The target is a CipC-like antibiotic response protein from Mucoromycotina.

Target sequence: MTHHEETYNRLQNIDKANEEEHKSEWTHELLAGAAGFEALHLLNKKKKAEGQEVDHALAKELLAGFASASVDGFVESKGMNWIDKQKAKHHAKEEAEKLYSNETGFQF

Starting nanobody, numbered sequentially along the chain: QLQLVESGGGLVQAGGSMRLSCAASRNILRMIMGWHRQAPGKQRELVAKIYYKITEYADSVKGRFTISRDNTKNTVYLQMNSLKVEDTAVYYCAADSVMTDKEYWGQGTQVTVSS

This is the structural model for those sequences.
């Protein structure tokens, strides 16, 4: 299990009711890693479902949108109001791009 | 497990409007929620889907149908305007857990558009 996957699984276990217990643990950087992982997974689901090849420029745009939505979804669902969402979204896009590059060999 | 129950279907005149509701038994905020439909003798097709604020629509319903969600009620809606006879179908609510291959389906609600 990769570091990103482990971070994602830990994030899934956060309950909105116990946000104070997790505040010091979760930073925008750690959230960004989890959101980036989810964004790549969303891209791969879309490619499989539509049976379409997605060029790298379109992939970059889709990853950015998915990463941003994933950050928003985690913050809202887990009650992580202490997170700087703009920093988390920026880092999530970068993490998604790194993971995409590792998977495909393509550098943006 | 996630249970999905559709409601709001029925008979409507062409040109009319109808809103479908899909009540979920659990929090759906981080799921891909969607509406599909199946007309007699046809394959089931995607109508609309929503993940957080990202929406997608089939070309045949774009501009007429709107998917939305109320996360406090764990409910997804499909507002259908300017209905046509060809919109007649059983409409199914679906949920997809992003990181798994698990899909959840409702039992469907009939929408019949008469001329």
């Amino acid at each position: 299990m990769t570091h990103h996957e482990e971070t994602y699984n830990r994030l899934q276990n956060i309950d909105k009711a116990n946000e104070e217990e997790h505040k010091s643990e979760w930073t925008h950087e750690l959230l960004a890693g989890a959101a980036g992982f989810e964004a790549l997974h969303l891209l791969n689901k879309k490619k499989k479902a539509e049976g379409q090849e997605v060029d790298h420029a379109l992939a970059k745009e889709l990853l950015a949108g998915f990463a941003s939505a994933s950050v928003d979804g985690f913050v809202e669902s887990k009650g992580m109001n202490w997170i700087d969402k703009q920093k988390a979204k920026h880092h999530a896009k970068e993490e998604a791009e790194k993971l995409y590059s590792n998977e495909t060999g393509f550098q943006f | 497990q996630l249970q999905l129950v559709e409601s709001g279907g029925g008979l409507v005149q062409a040109g009319g409007s109808m809103r479908l509701s899909c009540a979920a038994s659990r929090n759906i905020l981080r799921m891909i929620m969607g509406w599909h439909r199946q007309a007699p003798g046809k394959q089931r097709e995607l109508v609309a889907k929503i993940y957080y604020k990202i929406t997608e629509y089939a070309d045949s319903v774009k501009g007429r149908f709107t998917i939305s969600r109320d996360n406090t009620k764990n409910t997804v809606y499909l507002q259908m305007n300017s209905l046509k006879v060809e919109d007649t179908a059983v409409y199914y609510c679906a949920a997809d857990s992003v990181m798994t291959d698990k899909e959840y389906w409702g039992q469907g609600t009939q929408v019949t558009v008469s001329s």

All structures and binding effects here are computed predictions, and experiments might show something different.

Problem: Should the binder substitution Arg30 to Phe, in CDR1, go into affinity maturation?

Solution: No; it is predicted to undermine binding severely. Arg30 forms a salt bridge with target Glu38, hydrogen-bonds to Tyr8 and Gln12, and rests against Gly73, Phe74 and Ser77. The Phe design cannot be placed reliably, plausibly because its ring offers neither charge nor hydrogen bonding. The starting nanobody remains the current lead.

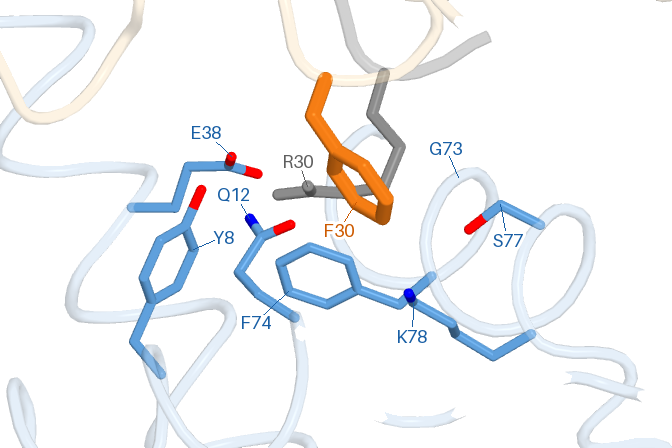
Arg30 (old side chain, gray) to Phe (new, orange), with target residues in blue, including Tyr8, Gln12 and Glu38. Each close-up shows one of several predicted models, with close polar atoms joined by dashes; the text counts only contacts that most of the models share.

Problem: What is the verdict on Tyr52 to Arg, in CDR2?

Solution: Unfavorable: weaker predicted binding. Tyr52 lies against target Ala69, Asp72 and Gly73 and hydrogen-bonds to Glu76. Arg makes a salt bridge with Glu76 but leaves Gly73, while binder Ile54 loses target Ala69. The charge pair apparently fails to compensate.

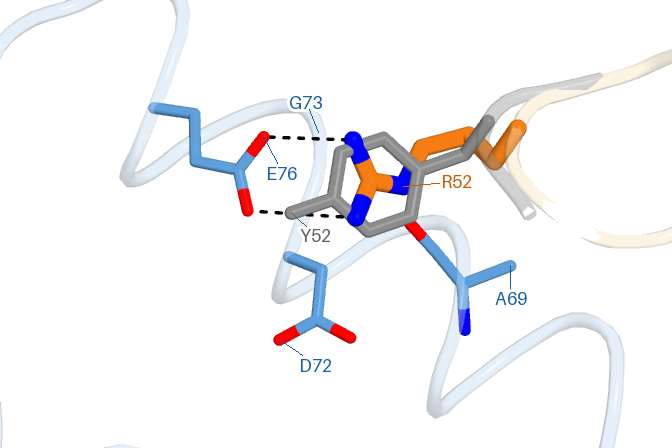
Tyr52 to Arg, beside target Ala69, Asp72, Gly73 and Glu76.

Problem: Is Tyr52 to Trp bad news?

Solution: Yes, modelled binding suffers. The larger ring keeps the same neighbours but loses the hydrogen bond to target Glu76. Binder Ile54 reaches target Gly65, while binder Arg30 loses its bond to target Gln12, suggesting that the bulk shifts the fit.

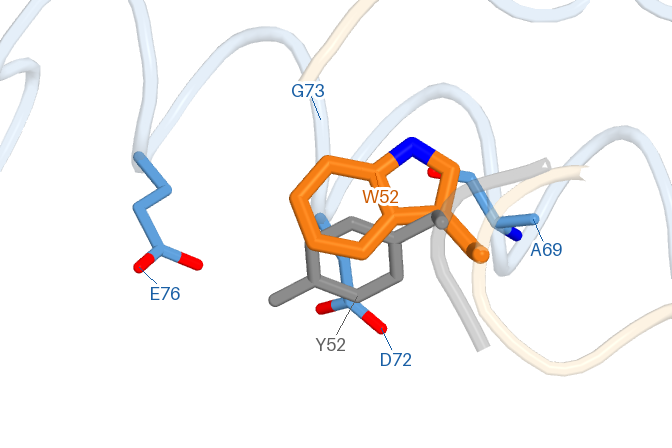
Tyr52 to Trp, beside target Ala69, Asp72, Gly73 and Glu76.

Problem: Are Glu56 to Asn in CDR2 and Met99 to Tyr in CDR3 together a help, a hindrance, or neither?

Solution: A major predicted hindrance. In the current lead, Glu56 pairs with target Lys46, though near the like-charged Glu50, and Met99 nestles among target Tyr8, Phe37, Glu38 and His41. The new design yields no dependable bound arrangement, so neither substitution can be singled out.

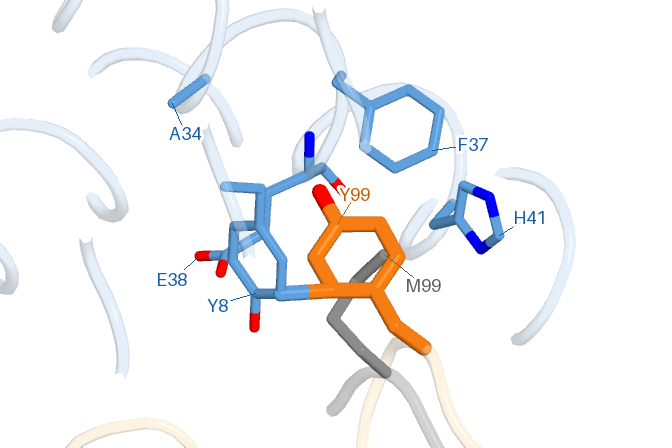
Met99 to Tyr, near target Tyr8, Phe37, Glu38 and His41.

Problem: Should Tyr52 to Gln be carried forward?

Solution: Yes; it is predicted to boost binding, and this design becomes the current lead. Gln keeps target Ala69 but gives up Asp72, Gly73 and the Glu76 hydrogen bond. The contacts do not explain the gain.

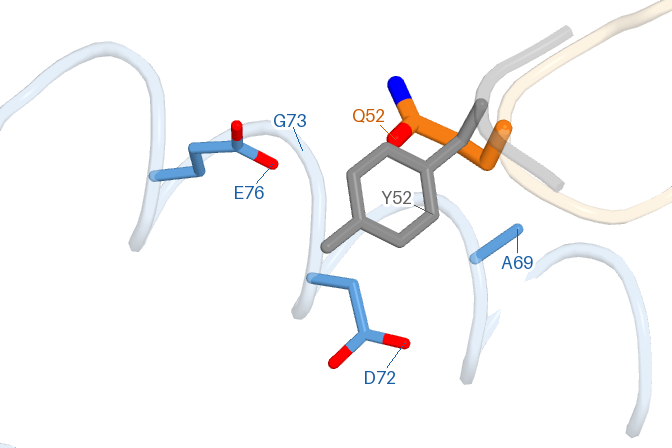
Tyr52 to Gln, beside target Ala69, Asp72, Gly73 and Glu76.

Problem: What is the verdict on Met99 to Tyr alone?

Solution: Unfavorable: computed binding weakens. Tyr retains target Tyr8 but loses Phe37, Glu38 and His41, and binder Arg30 no longer bonds to target Gln12. A broad, rigid ring probably cannot settle where flexible Met does.

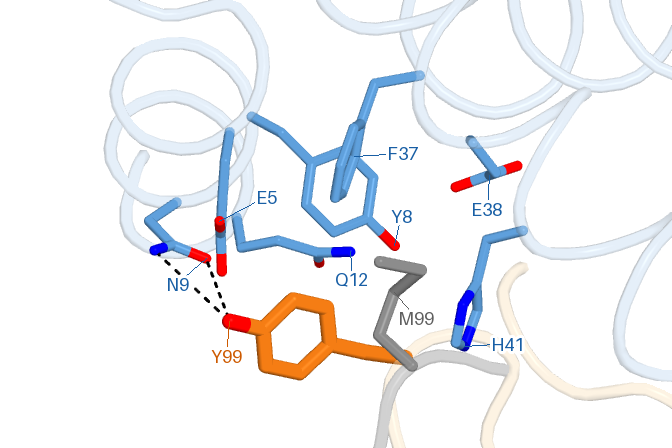
Met99 to Tyr, near target Tyr8, Gln12, Phe37, Glu38 and His41.

Problem: Is Gln52 to Thr bad news?

Solution: Yes, predicted binding drops. Both residues touch target Ala69, but binder Arg30 now loses its hydrogen bond to target Gln12 and its contact with Gly73. The cost may therefore be indirect.

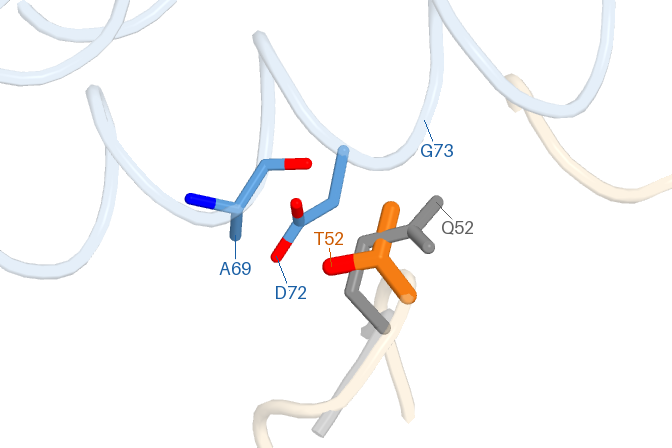
Gln52 to Thr, beside target Ala69, Asp72 and Gly73.

Problem: Does Ser97 to Gly, in CDR3, help, hinder, or do neither?

Solution: It helps predicted binding and joins Gln52 in the current lead. Neither Ser nor Gly touches the target consistently, so contacts offer no explanation. Glycine's backbone freedom might let the loop settle more comfortably.

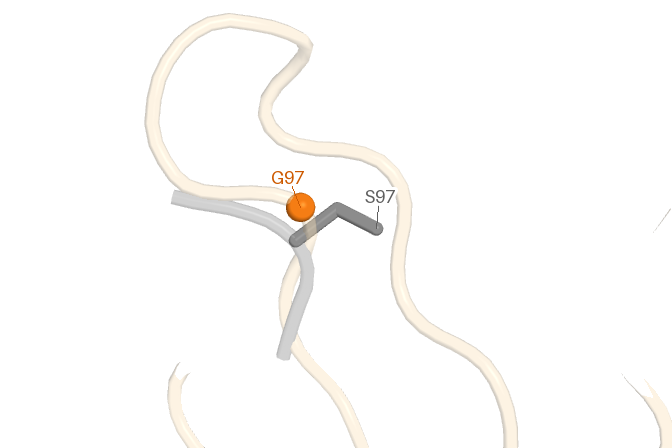
Ser97 to Gly, with no target residue close enough to draw.

Problem: Should Met99 to Val go into affinity maturation?

Solution: Optional; predicted binding is about the same, and the current lead keeps Met. Val still reaches target Tyr8, Phe37, Glu38 and His41, so a smaller hydrophobic group seems sufficient. Binder Val98 moves its backbone hydrogen bond from target His41 to Lys45, and binder Ile54 loses target Ala69.

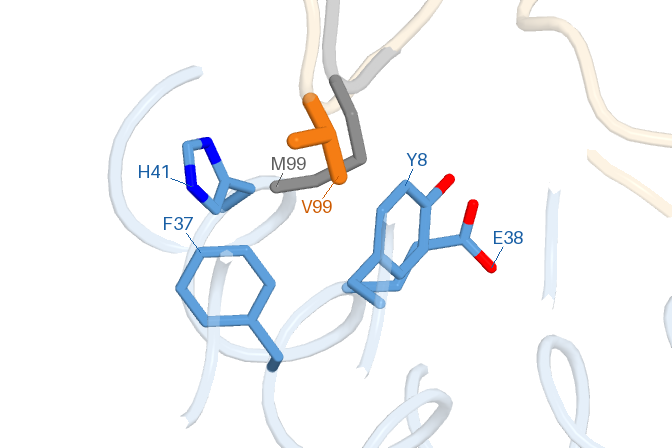
Met99 to Val, among target Tyr8, Phe37, Glu38 and His41.

Problem: What is the verdict on Ile54 to Met, in CDR2, with Met99 to Asn?

Solution: Very unfavorable: much weaker predicted binding. Met54 keeps target Phe66 and trades Ala69 for Gly65. Asn99 stays by target Tyr8 and hydrogen-bonds to Gln12, abandoning Phe37, Glu38 and His41. Binder Gln52 gains target Gly73, while binder Ile32 loses target Leu42. Lost hydrophobic packing is a plausible cause, but neither substitution is tested alone.

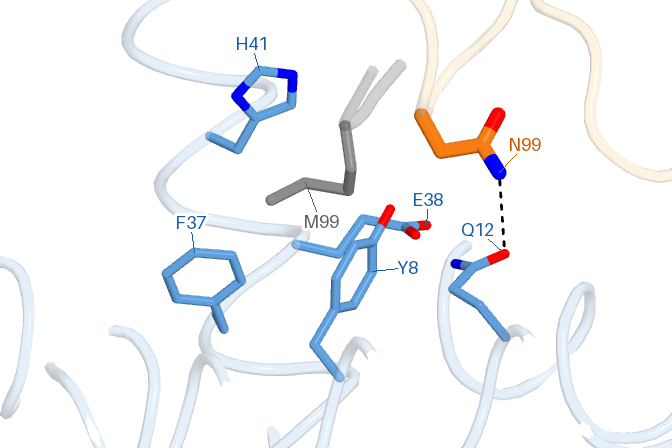
Met99 to Asn, near target Tyr8, Gln12, Phe37 and His41.

Problem: Is Leu29 to Ile, in CDR1, with Met99 to Val bad news?

Solution: No, good news: modelled binding rises, and both enter the current lead. Ile29 keeps target Glu76 and Ser77 and adds Gly73, while binder framework residue Asn71 gains a hydrogen bond to target Glu76. Val99 preserves Met's partners, with the same shifts at binder Ile54 and Val98 as before. Since Val99 alone is neutral, the gain probably comes from Ile29 fitting the helix more closely, or from the combination.

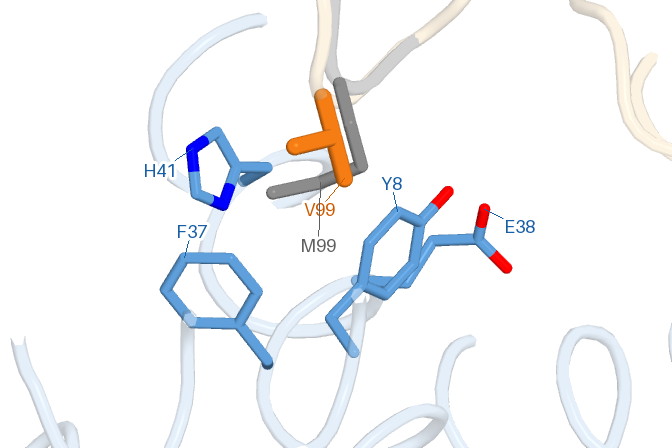
Met99 to Val, among target Tyr8, Phe37, Glu38 and His41.

Problem: Is Arg30 to Tyr a help, a hindrance, or neither?

Solution: A severe predicted hindrance, with no trustworthy placement on the target. Arg30 hydrogen-bonds to target Tyr8 and pairs with Glu38. Tyr can hydrogen-bond yet fails as Phe does, suggesting that arginine's charge or reach matters.

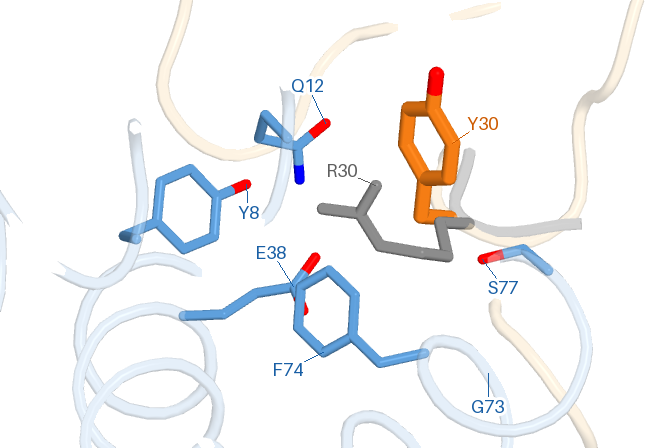
Arg30 to Tyr, near target Tyr8, Gln12, Glu38 and Phe74.

Problem: Should Gln52 to Tyr and, in CDR3, Val98 to Leu go forward together?

Solution: No; they are expected to undermine binding badly. Tyr52 adds target Gly73 to Ala69. Val98 leans on target Leu42 and Lys45, whereas Leu meets Glu38 and moves its backbone bond from Lys45 to His41. Binder Asp101 also bonds to target His41, and binder Val99 loses target Glu38. This design alone cannot apportion the loss.

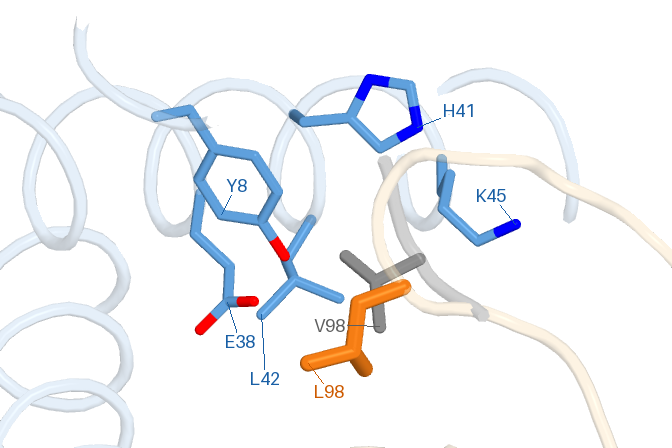
Val98 to Leu, beside target Glu38, His41, Leu42 and Lys45.

Problem: What is the verdict on Val98 to Leu by itself?

Solution: Unfavorable: weaker computed binding, though less drastically than with the pair. Leu again trades packing against target Leu42 and Lys45 for Glu38, and binder Ile32 also loses Leu42. The Leu98 backbone bonds to target His41 as well as Lys45, and binder Asp101 bonds to that His41 too. Extra hydrogen bonds apparently cannot replace the hydrophobic fit.

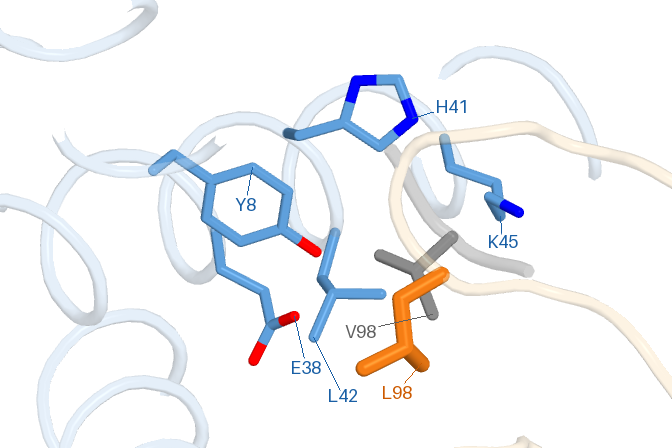
Val98 to Leu, beside target Glu38, His41, Leu42 and Lys45.

Problem: Is Gln52 to Asn with Val99 to Ser bad news?

Solution: Yes, predicted binding suffers greatly. Asn52 retains target Ala69, but Ser99 only grazes target Tyr8 and Glu38, losing Phe37 and His41. Binder Val98 shifts its backbone bond from target Lys45 to His41, which also gains a bond from binder Asp101. Small, polar Ser is the likelier culprit, although it is not tested separately.

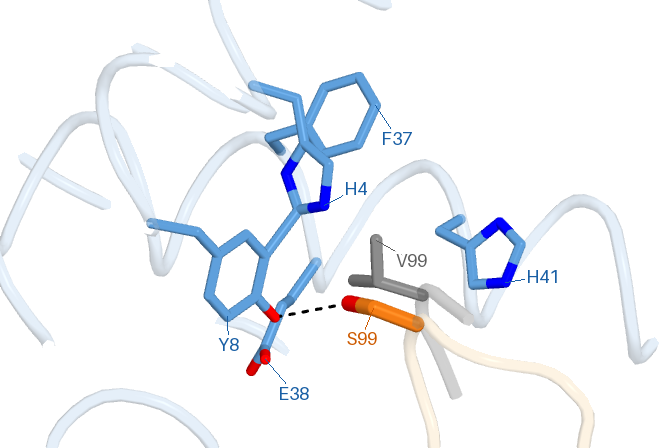
Val99 to Ser, near target Tyr8, Phe37, Glu38 and His41.

Problem: Does Gln52 to Tyr alone help, hinder, or do neither?

Solution: Neither, really: predicted binding is about the same, so Gln stays. Tyr regains target Asp72, Gly73 and the Glu76 hydrogen bond, while binder Tyr51 and Ile54 pick up target Ser70 and Ala69, respectively. These contacts bring no clear benefit, and Gln's earlier advantage may depend on the surrounding sequence.

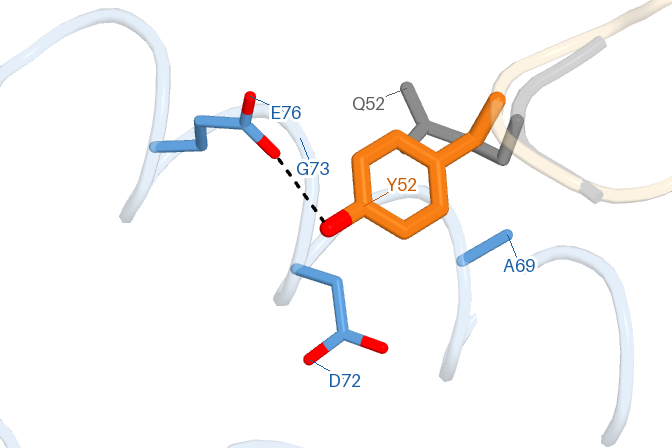
Gln52 to Tyr, beside target Ala69, Asp72, Gly73 and Glu76.

The best design overall carries Leu29 to Ile, Tyr52 to Gln, Ser97 to Gly and Met99 to Val. It is predicted to bind far better than the starting nanobody, with a confidently modelled interface.

Final sequence: QLQLVESGGGLVQAGGSMRLSCAASRNIIRMIMGWHRQAPGKQRELVAKIYQKITEYADSVKGRFTISRDNTKNTVYLQMNSLKVEDTAVYYCAADGVVTDKEYWGQGTQVTVSS

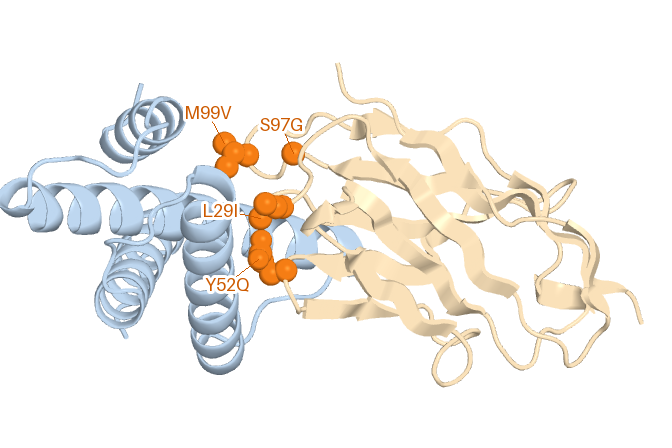
The final complex, with the target pale blue, the binder pale orange and the substituted side chains as orange spheres.

What does this helical target site want from a binder? The predictions favor Arg30 against target Glu38 and Tyr8, compact Val98 against target Leu42, and hydrophobic Val or Met at 99 beside target Phe37 and His41. They also favor Ile29 alongside Val99, Gly97 in the loop, and Gln at 52, where Tyr does about as well in the final sequence. Binder Tyr51 hydrogen-bonds to target Glu38, and the binder's acidic Glu56, Asp96 and Asp101 pair with target lysines, though none of these is tested alone.

The predictions disfavor Phe or Tyr at 30, Arg, Trp or Thr at 52, Leu at 98 and Tyr at 99. Small polar residues at 99 also look unsuitable, although that evidence comes only from paired substitutions.